Engineer: The target is a DUF4286 domain-containing protein from Psychroflexus.

Target sequence: MMFIYNITMQVEASVHQDWYNWVNTSFIPEMLSTKKFTKAVLSEVLQDENQDSFTYSVQFFVPTETHLEAYKQAYASKIEAKISLFKTRVVSFSSTLKIIDQH

Starting minibinder: SEKELRRKINEIIQELEMGFIPVMKEVRKLGTANDEIVKEFKEKLEKVIEKAKEKAEEVIKESGKKKRILRPWTVRYADYVIPLPLDVEVNN

A model of the two together, with the target as the first chain:
């Protein structure tokens, strides 16, 4: 039984390039280095044209609920606090999904 | 079945999360984070949650199962961390 830990981030256009570099070269690698996730998928949430911001979803695949709880207990505060480097220009939410079907 | 119940609840939760996105856009455009702004932001998010809570309660009752669902979210804005739990309990 598999889970997804999802972090959705809305990123102001003014910091988009810095954020994109950071999320790919620092944030995702650090999350994976905890060894609680088996892979990460970065997706953009498509929106109307002429946006001053971008919305991304980073989905971390988790083998068991125990792995997710261990991540939250030991790592989440330190790693996810780094999103605040972007201050008010990035806002995020995190949530947990249980995978029930794969085709 | 339990699998079908979980699927319906997950669909409600995903729709709820999409409802957060416009509210997040509103607060980010203010460009300022203080206790008053964060309080208003949290209240708007809670309104989105209350709608989903009603839907989840109906789905659980239709299943005929006793179920407690806790779906915690954490929202980050500047240095603020906002917990937003969904706690739905149905007694049968």
């Amino acid at each position: 039984m598999m889970f997804i830990y999802n972090i959705t981030m809305q990123v102001e256009a003014s910091v988009h390039q810095d954020w994109y570099n950071w999320v790919n070269t620092s944030f995702i690698p650090e999350m994976l280095s905890t060894k609680k996730f088996t892979k990460a998928v970065l997706s953009e949430v498509l929106q109307d044209e002429n946006q001053d911001s971008f919305t991304y979803s980073v989905q971390f695949f988790v083998p068991t609920e125990t792995h997710l709880e261990a991540y939250k207990q030991a790592y989440a505060s330190k790693i996810e606090a780094k999103i605040s480097l972007f201050k008010t220009r990035v806002v995020s939410f995190s949530s947990t999904l249980k995978i029930i079907d794969q085709h | 079945s339990e699998k079908e119940l979980r699927r319906k609840i997950n669909e409600i939760i995903q729709e709820l999360e999409m409802g957060f996105i416009p509210v997040m856009k509103e607060v980010r455009k203010l460009g300022t984070a203080n206790d008053e702004i964060v309080k208003e932001f949290k209240e708007k998010l809670e309104k989105v949650i209350e709608k989903a809570k009603e839907k989840a309660e109906e789905v659980i009752k239709e299943s005929g199962k006793k179920k407690r669902i806790l779906r915690p979210w954490t929202v980050r804005y500047a240095d603020y961390v906002i917990p937003l739990p969904l706690d739905v309990e149905v007694n049968n």

Analyst: Every structure and every verdict on binding here is computed, not measured.

Engineer: The first round puts E17N/M24Y/R28Y into the binder. Glu17 touches the target's Phe93 and Ser95, Met24 lies against its Val91, Ser92 and Phe93, and Arg28's contacts include salt bridges to its Glu12 and Asp52. What happens?

Analyst: Predicted binding is greatly reduced, and no reliable bound arrangement emerges. Losing the salt bridges while adding two bulky rings is a plausible cause, but the effects can't be separated. The starting design remains the template.

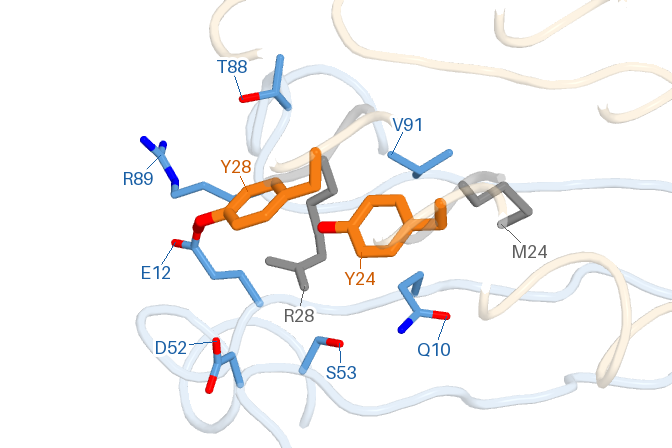
Binder R28Y and M24Y near target Gln10, Glu12, Asp52 and Val91, with old side chains gray, new ones orange and target residues blue. In every panel, a dashed line is a polar contact in that particular model; the discussion ignores those that don't recur across predictions.

Engineer: Next is R6E/E17Q/G31F/A78I. On the target, Arg6 sits by Lys98 and Ile100, Glu17 meets Phe93 and Ser95, Gly31 grazes Thr88, and Ala78's backbone hydrogen-bonds to Ser84 and Lys87.

Analyst: This set is predicted to weaken binding severely and is dropped. The binder's placement is too uncertain for contacts to explain why.

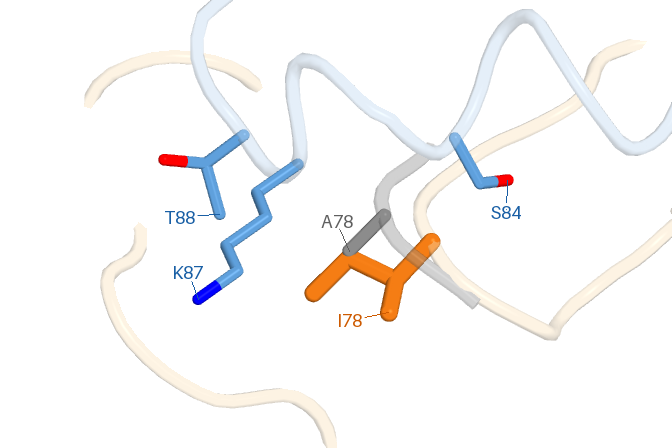
Binder A78I beside target Ser84, Lys87 and Thr88.

Engineer: What about M24F/A56I/Y77L? Met24 covers target Val91 through Phe93, Ala56 in the second helix has no lasting target contact, and Tyr77 rests on target Thr88 and Val91.

Analyst: It is predicted to strengthen binding and becomes the template. Phe24 keeps methionine's partners and adds target Gln10, while Leu77 retains only Thr88. Binder Phe41 loses its packing on Val91, and Ala78 its backbone bond to target Lys87. The ring at 24 may cover the target's strands more fully, though no mutation is isolated.

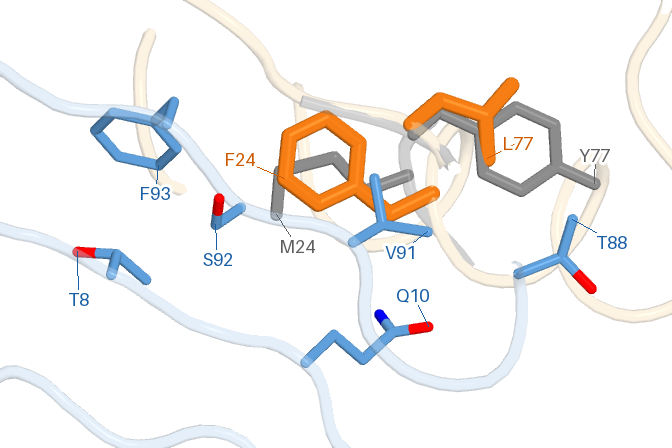
Binder M24F and Y77L with target Gln10, Thr88, Val91, Ser92 and Phe93.

Engineer: Then F20Q alone. Phe20, on the first helix, leans against target Phe93.

Analyst: The mutation is predicted to destabilize the complex markedly, so Phe20 stays. Gln20 finds no steady partner, and binder Phe24 and Arg28 lose contact with target Ser92 and Arg89, respectively. A polar amide probably can't replace the nonpolar packing between two aromatic rings.

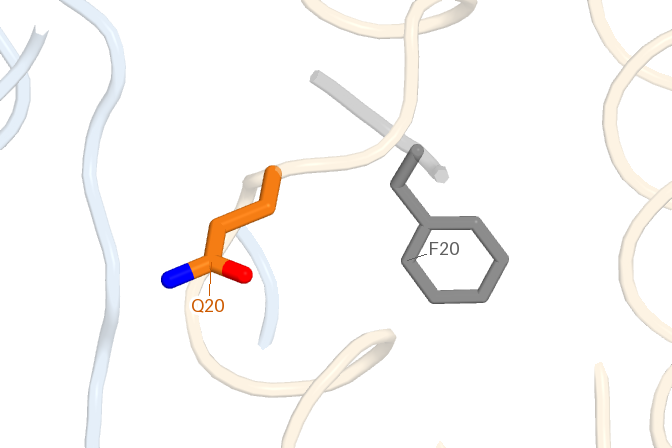
Binder F20Q, with the old binder laid onto the new pose and no target residue close enough to draw.

Engineer: How does K25R fare? Lys25 contacts target Gln10 and hydrogen-bonds to target Gln47 and Gln51.

Analyst: Predicted binding is essentially unchanged, and the template keeps lysine. Arg25 holds only the backbone bond to Gln10, while binder Lys29 gains a salt bridge to target Asp52. Either the lost polar contacts are worth little, or the bridge offsets them.

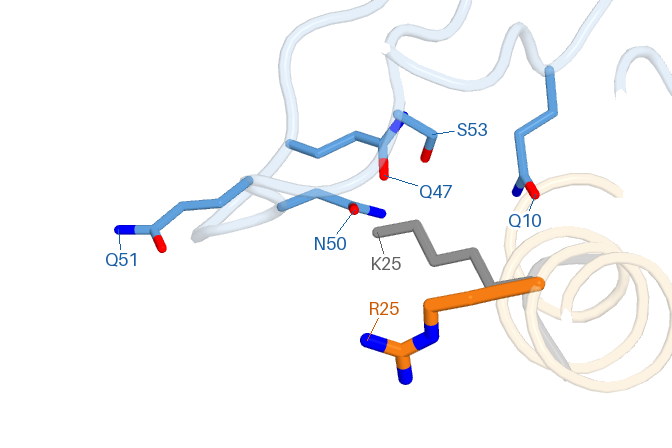
Binder K25R near target Gln10, Gln47 and Gln51.

Engineer: Now W73Y, on the binder's first strand, where tryptophan lies over target Phe93 and Ser95.

Analyst: This is predicted to improve binding, and Tyr73 joins the template. It covers the same residues. Elsewhere, binder Lys29 bridges to target Asp52, while hydrogen bonds to target Ser53 and Ser84 disappear. The smaller ring may fit more comfortably, but the contacts don't settle it.

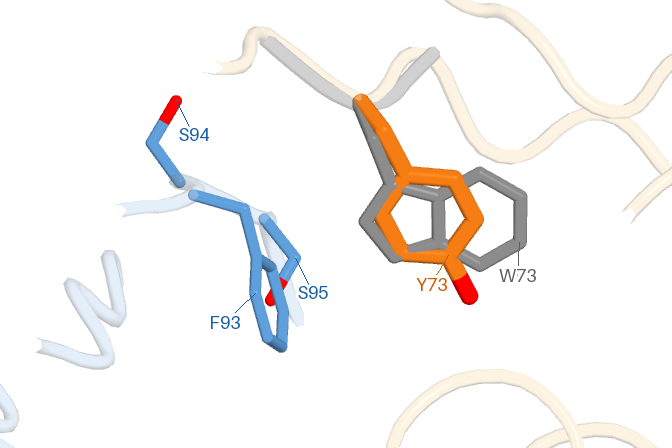
Binder W73Y against target Phe93, Ser94 and Ser95.

Engineer: And T32V? That loop threonine only brushes target Thr88.

Analyst: Predicted binding stays about level, so the mutation isn't adopted. Valine brushes Thr88 just as lightly, suggesting that threonine's hydroxyl contributes little here.

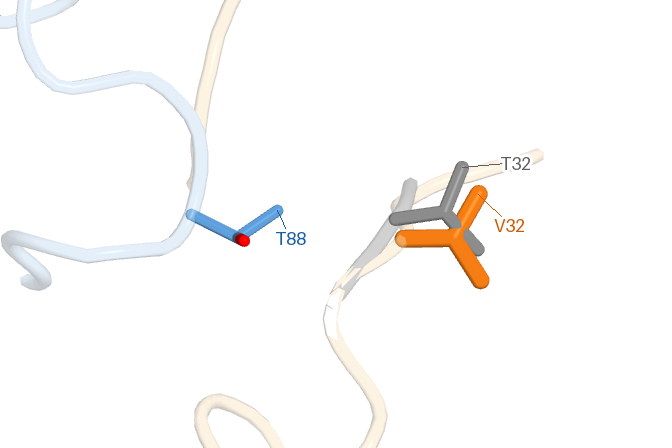
Binder T32V next to target Thr88.

Engineer: The next round is Q14A/P22E/I69V. None of the three original residues touches the target consistently.

Analyst: Predicted binding is about the same, and the template stands. The replacements make no steady contact either. Some contacts shift elsewhere, including loss of the bridge from binder Lys29 to target Asp52, so that bridge seems dispensable.

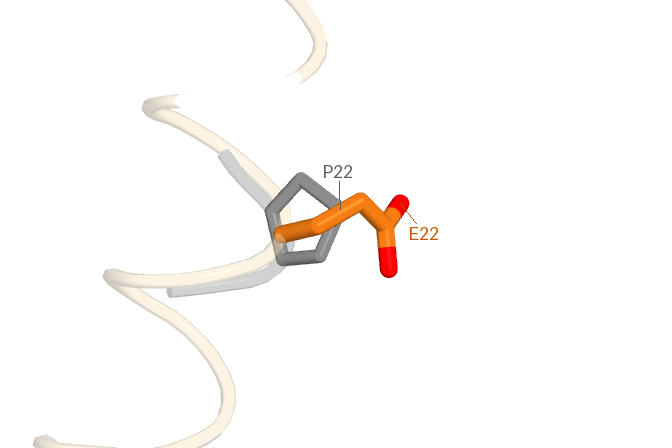
Binder P22E, with no target residue near enough to show.

Engineer: Consider R28K/Y73I/R76G/A78L. On the target, Arg28 pairs with Glu12 and Asp52, Tyr73 covers Phe93 and Ser95, Arg76 meets Glu80, Ile83 and Ser92, and Ala78 touches Lys87.

Analyst: Together they are predicted to impair binding badly and are discarded. No trustworthy model of the complex results. Glycine might loosen the binder's strand, and lysine offers fewer hydrogen bonds than arginine, but those are guesses.

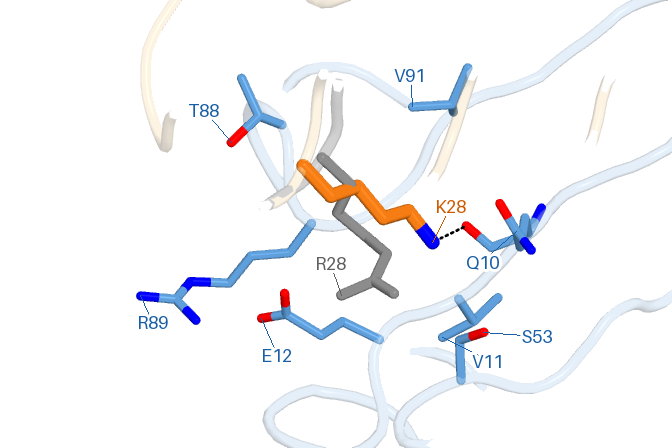
Binder R28K among target Gln10, Glu12, Ser53, Arg89 and Val91.

Engineer: What of E17I/F41V/T74S/A78D? Glu17 rests on target Phe93, Phe41 skims target Val91, Thr74 pairs backbones with target Ser94, and Ala78 sits against target Lys87.

Analyst: Predicted binding is sharply reduced, and nothing carries forward. Ser74 and Asp78 preserve the old contacts, but Ile17 and Val41 have no steady partner, and binder Phe24 slips off target Ser92. Thinner packing around Phe93 may contribute, as may serine's weaker preference for strands.

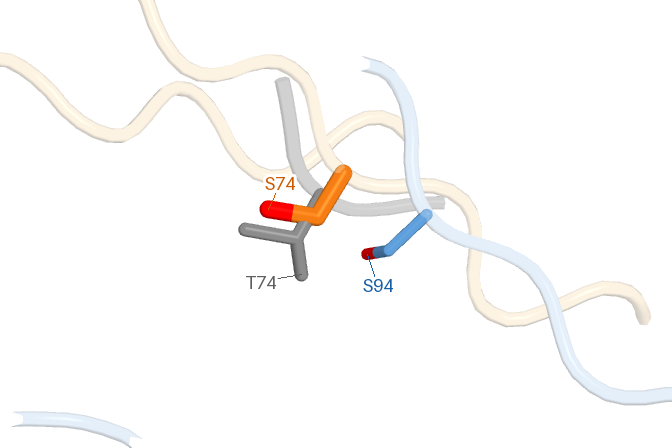
Binder T74S opposite target Ser94.

Engineer: And A78D by itself, starting from that same contact with target Lys87?

Analyst: It leaves predicted binding practically unchanged, and the template keeps alanine. Asp78 lies against Lys87 without forming a salt bridge. The previous loss therefore likely comes from the other mutations or from the combination.

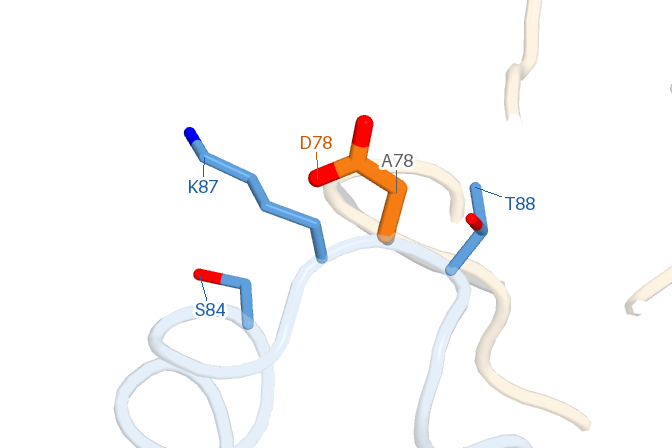
Binder A78D beside target Ser84, Lys87 and Thr88.

Engineer: Next comes R71M. In the template, Arg71 makes only glancing contact with target Ser95, Thr96 and Leu97.

Analyst: There is no real change in predicted binding, so arginine stays. Met71 skims Thr96 and Leu97, and hydrogen bonds appear elsewhere to target Ser53 and Ser84. A positive charge at 71 seems unnecessary.

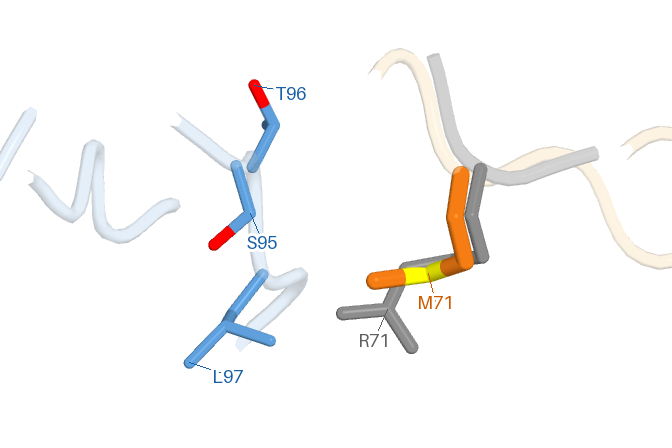
Binder R71M along target Ser95, Thr96 and Leu97.

Engineer: How about F20L/K29Q/A78G? Phe20 meets target Phe93, Lys29 bridges to target Asp52, and Ala78 touches target Lys87.

Analyst: The trio is predicted to diminish binding greatly and is set aside. Leu20 still reaches Phe93 and Gly78 bonds to Lys87's backbone, but Gln29 hardly reaches Asp52, and binder Phe24 loses target Ser92. Given F20Q, the missing ring is a reasonable suspect, though glycine's flexibility could also cost something.

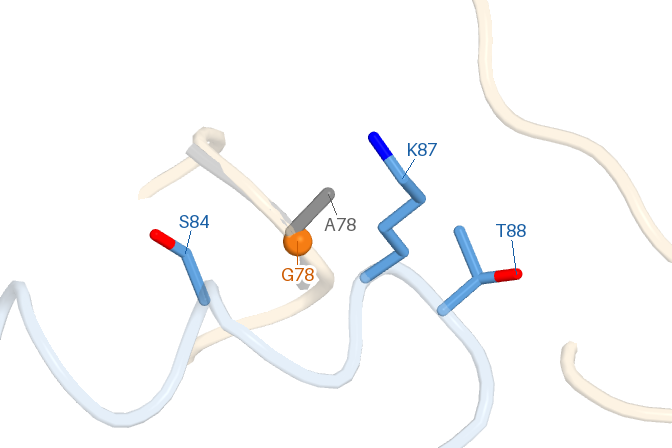
Binder A78G near target Ser84, Lys87 and Thr88.

Engineer: Then R76E. Arg76 hydrogen-bonds to the backbone of target Glu80, lies against target Ile83, and pairs backbones with target Ser92.

Analyst: The charge reversal is predicted to weaken binding, so Arg76 is retained. Glu76 keeps only the Ser92 pairing. Its shorter side chain gives up the contacts with the target's helix, and its charge may be repelled by Glu80.

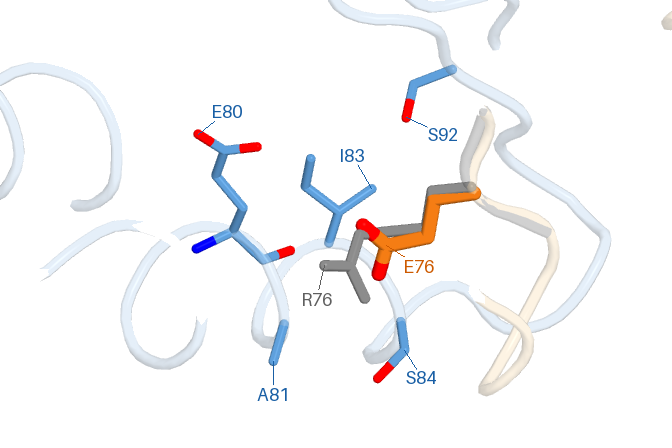
Binder R76E with target Glu80, Ile83, Ser84 and Ser92.

Engineer: What does E17L/G31N/Y73F do? Glu17 and Tyr73 both touch target Phe93, Tyr73 also meets target Ser95, and Gly31 grazes target Thr88.

Analyst: It is predicted to destabilize the complex substantially, leaving the template as it is. Leu17 and Phe73 keep their partners, Asn31 brushes target Glu12 and Thr88, and binder Phe24 again loses target Ser92. Such modest shifts don't account well for so large a drop.

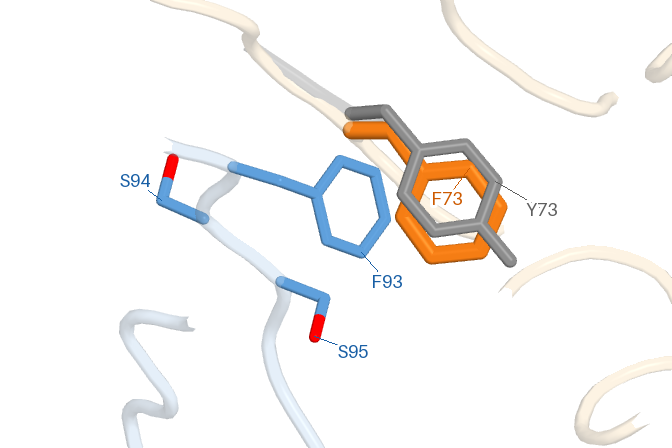
Binder Y73F against target Phe93, Ser94 and Ser95.

Engineer: Now F24L/R28H/R76Y. On the target, Phe24 spans Gln10 and Val91 through Phe93, Arg28 bridges to Glu12 and Asp52, and Arg76 meets Glu80, Ile83 and Ser92.

Analyst: Predicted binding is heavily reduced, and none is kept. Leu24 misses Ser92, while Tyr76 holds Glu80 and Ser92 but loses Ile83. His28 bonds to the backbones of target Gln10 and Arg89 but forms no salt bridge, and binder Lys29 loses its bridge too. Mostly neutral histidine probably suits this acidic patch less than arginine, though all three mutations may contribute.

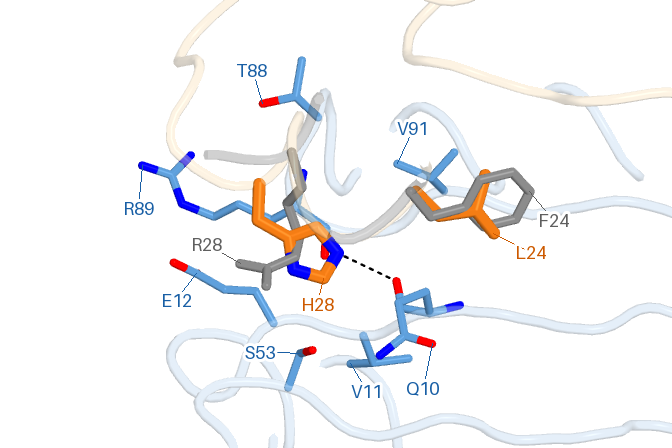
Binder R28H and F24L among target Gln10, Glu12, Arg89 and Val91.

Engineer: Next is G31R/T32V/E57K/P85V. Gly31 and Thr32 only skim target Thr88, while Glu57 and Pro85 have no steady target contact.

Analyst: This combination is predicted to boost binding and becomes the template. Arg31 forms a salt bridge with target Glu12 and lies against target Arg89 despite their like charges. Val32 still skims Thr88, and Lys57 and Val85 make no lasting contact. Binder Phe41 regains its packing on target Val91, among other shifts. The new bridge is a likely contributor, since T32V alone makes little difference, but G31R isn't isolated.

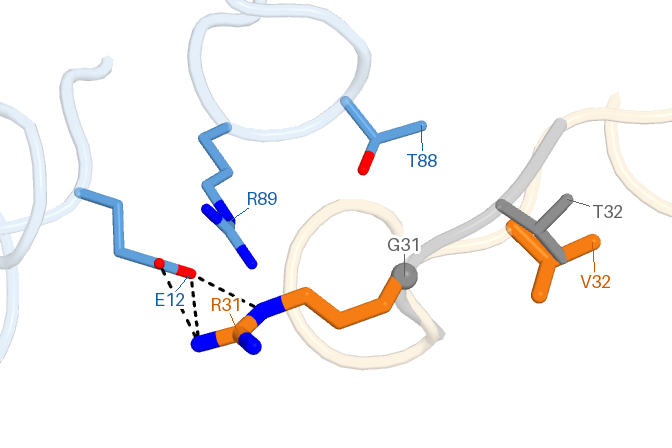
Binder G31R and T32V near target Glu12, Thr88 and Arg89.

Engineer: And K29A/R71E/Y73I? Lys29 pairs with target Asp52, Arg71 bonds to the backbone of target Thr96, and Tyr73 covers target Phe93 and Ser95.

Analyst: These are predicted to impair binding and aren't adopted. Ala29 loses the bridge, Glu71 scarcely reaches Thr96, and Ile73 retains only Phe93. Earlier rounds tolerate losing that bridge or the charge at 71, which points toward the missing ring, though an acid at 71 could also matter.

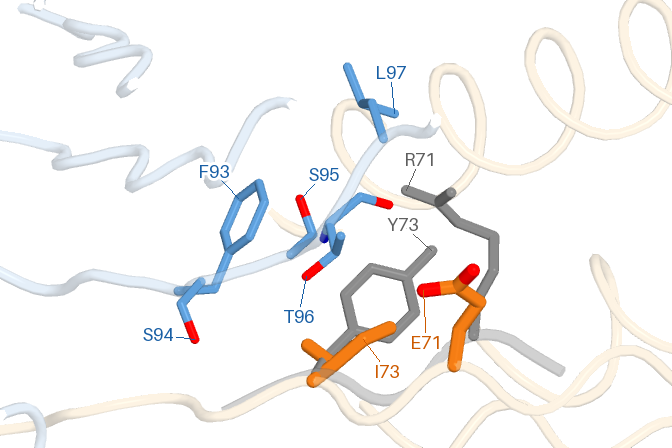
Binder Y73I and R71E along target Phe93 through Leu97.

Engineer: Which design comes out best overall?

Analyst: The one carrying M24F/G31R/T32V/A56I/E57K/W73Y/Y77L/P85V. Its predicted binding is greatly improved over the start, and its interface is modelled with confidence.

Final sequence: SEKELRRKINEIIQELEMGFIPVFKEVRKLRVANDEIVKEFKEKLEKVIEKAKEKIKEVIKESGKKKRILRPYTVRLADYVIPLVLDVEVNN

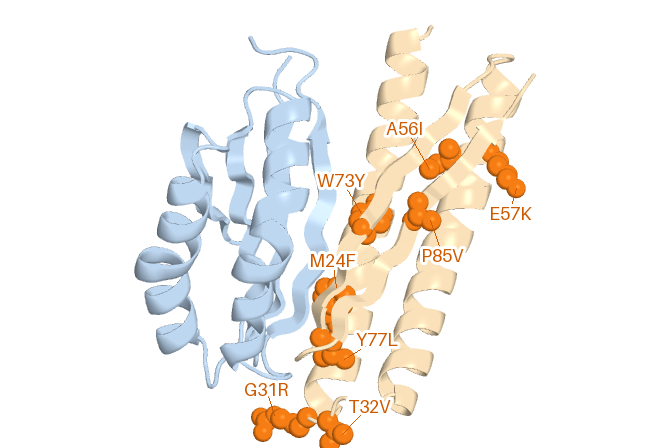
The whole final complex, with the target pale blue, the binder pale orange and side chains that differ from the start as orange spheres.

Engineer: So what does this target want from a binder?

Analyst: The predictions favor aromatic cover over target Val91 through Ser95, supplied by binder Phe20, Phe24 and Tyr73. Single mutations support phenylalanine over glutamine at 20 and tyrosine over tryptophan at 73, while the case for Phe24 rests on combined changes. Alongside, binder Thr74 and Arg76 pair backbones with target Ser94 and Ser92, so strand-friendly residues probably suit those positions.

They also favor positive side chains facing the target's acids: binder Arg28 at Glu12 and Asp52, Arg31 at Glu12, and Arg76 near Glu80. Binder positions 25, 32, 71 and 78 tolerate the single substitutions tried.

The predictions argue against glutamine at binder position 20 and glutamate at 76. Replacing binder Glu17 or Arg28, or putting isoleucine at 73, also looks risky: every such round reduces predicted binding, although always in the company of other mutations.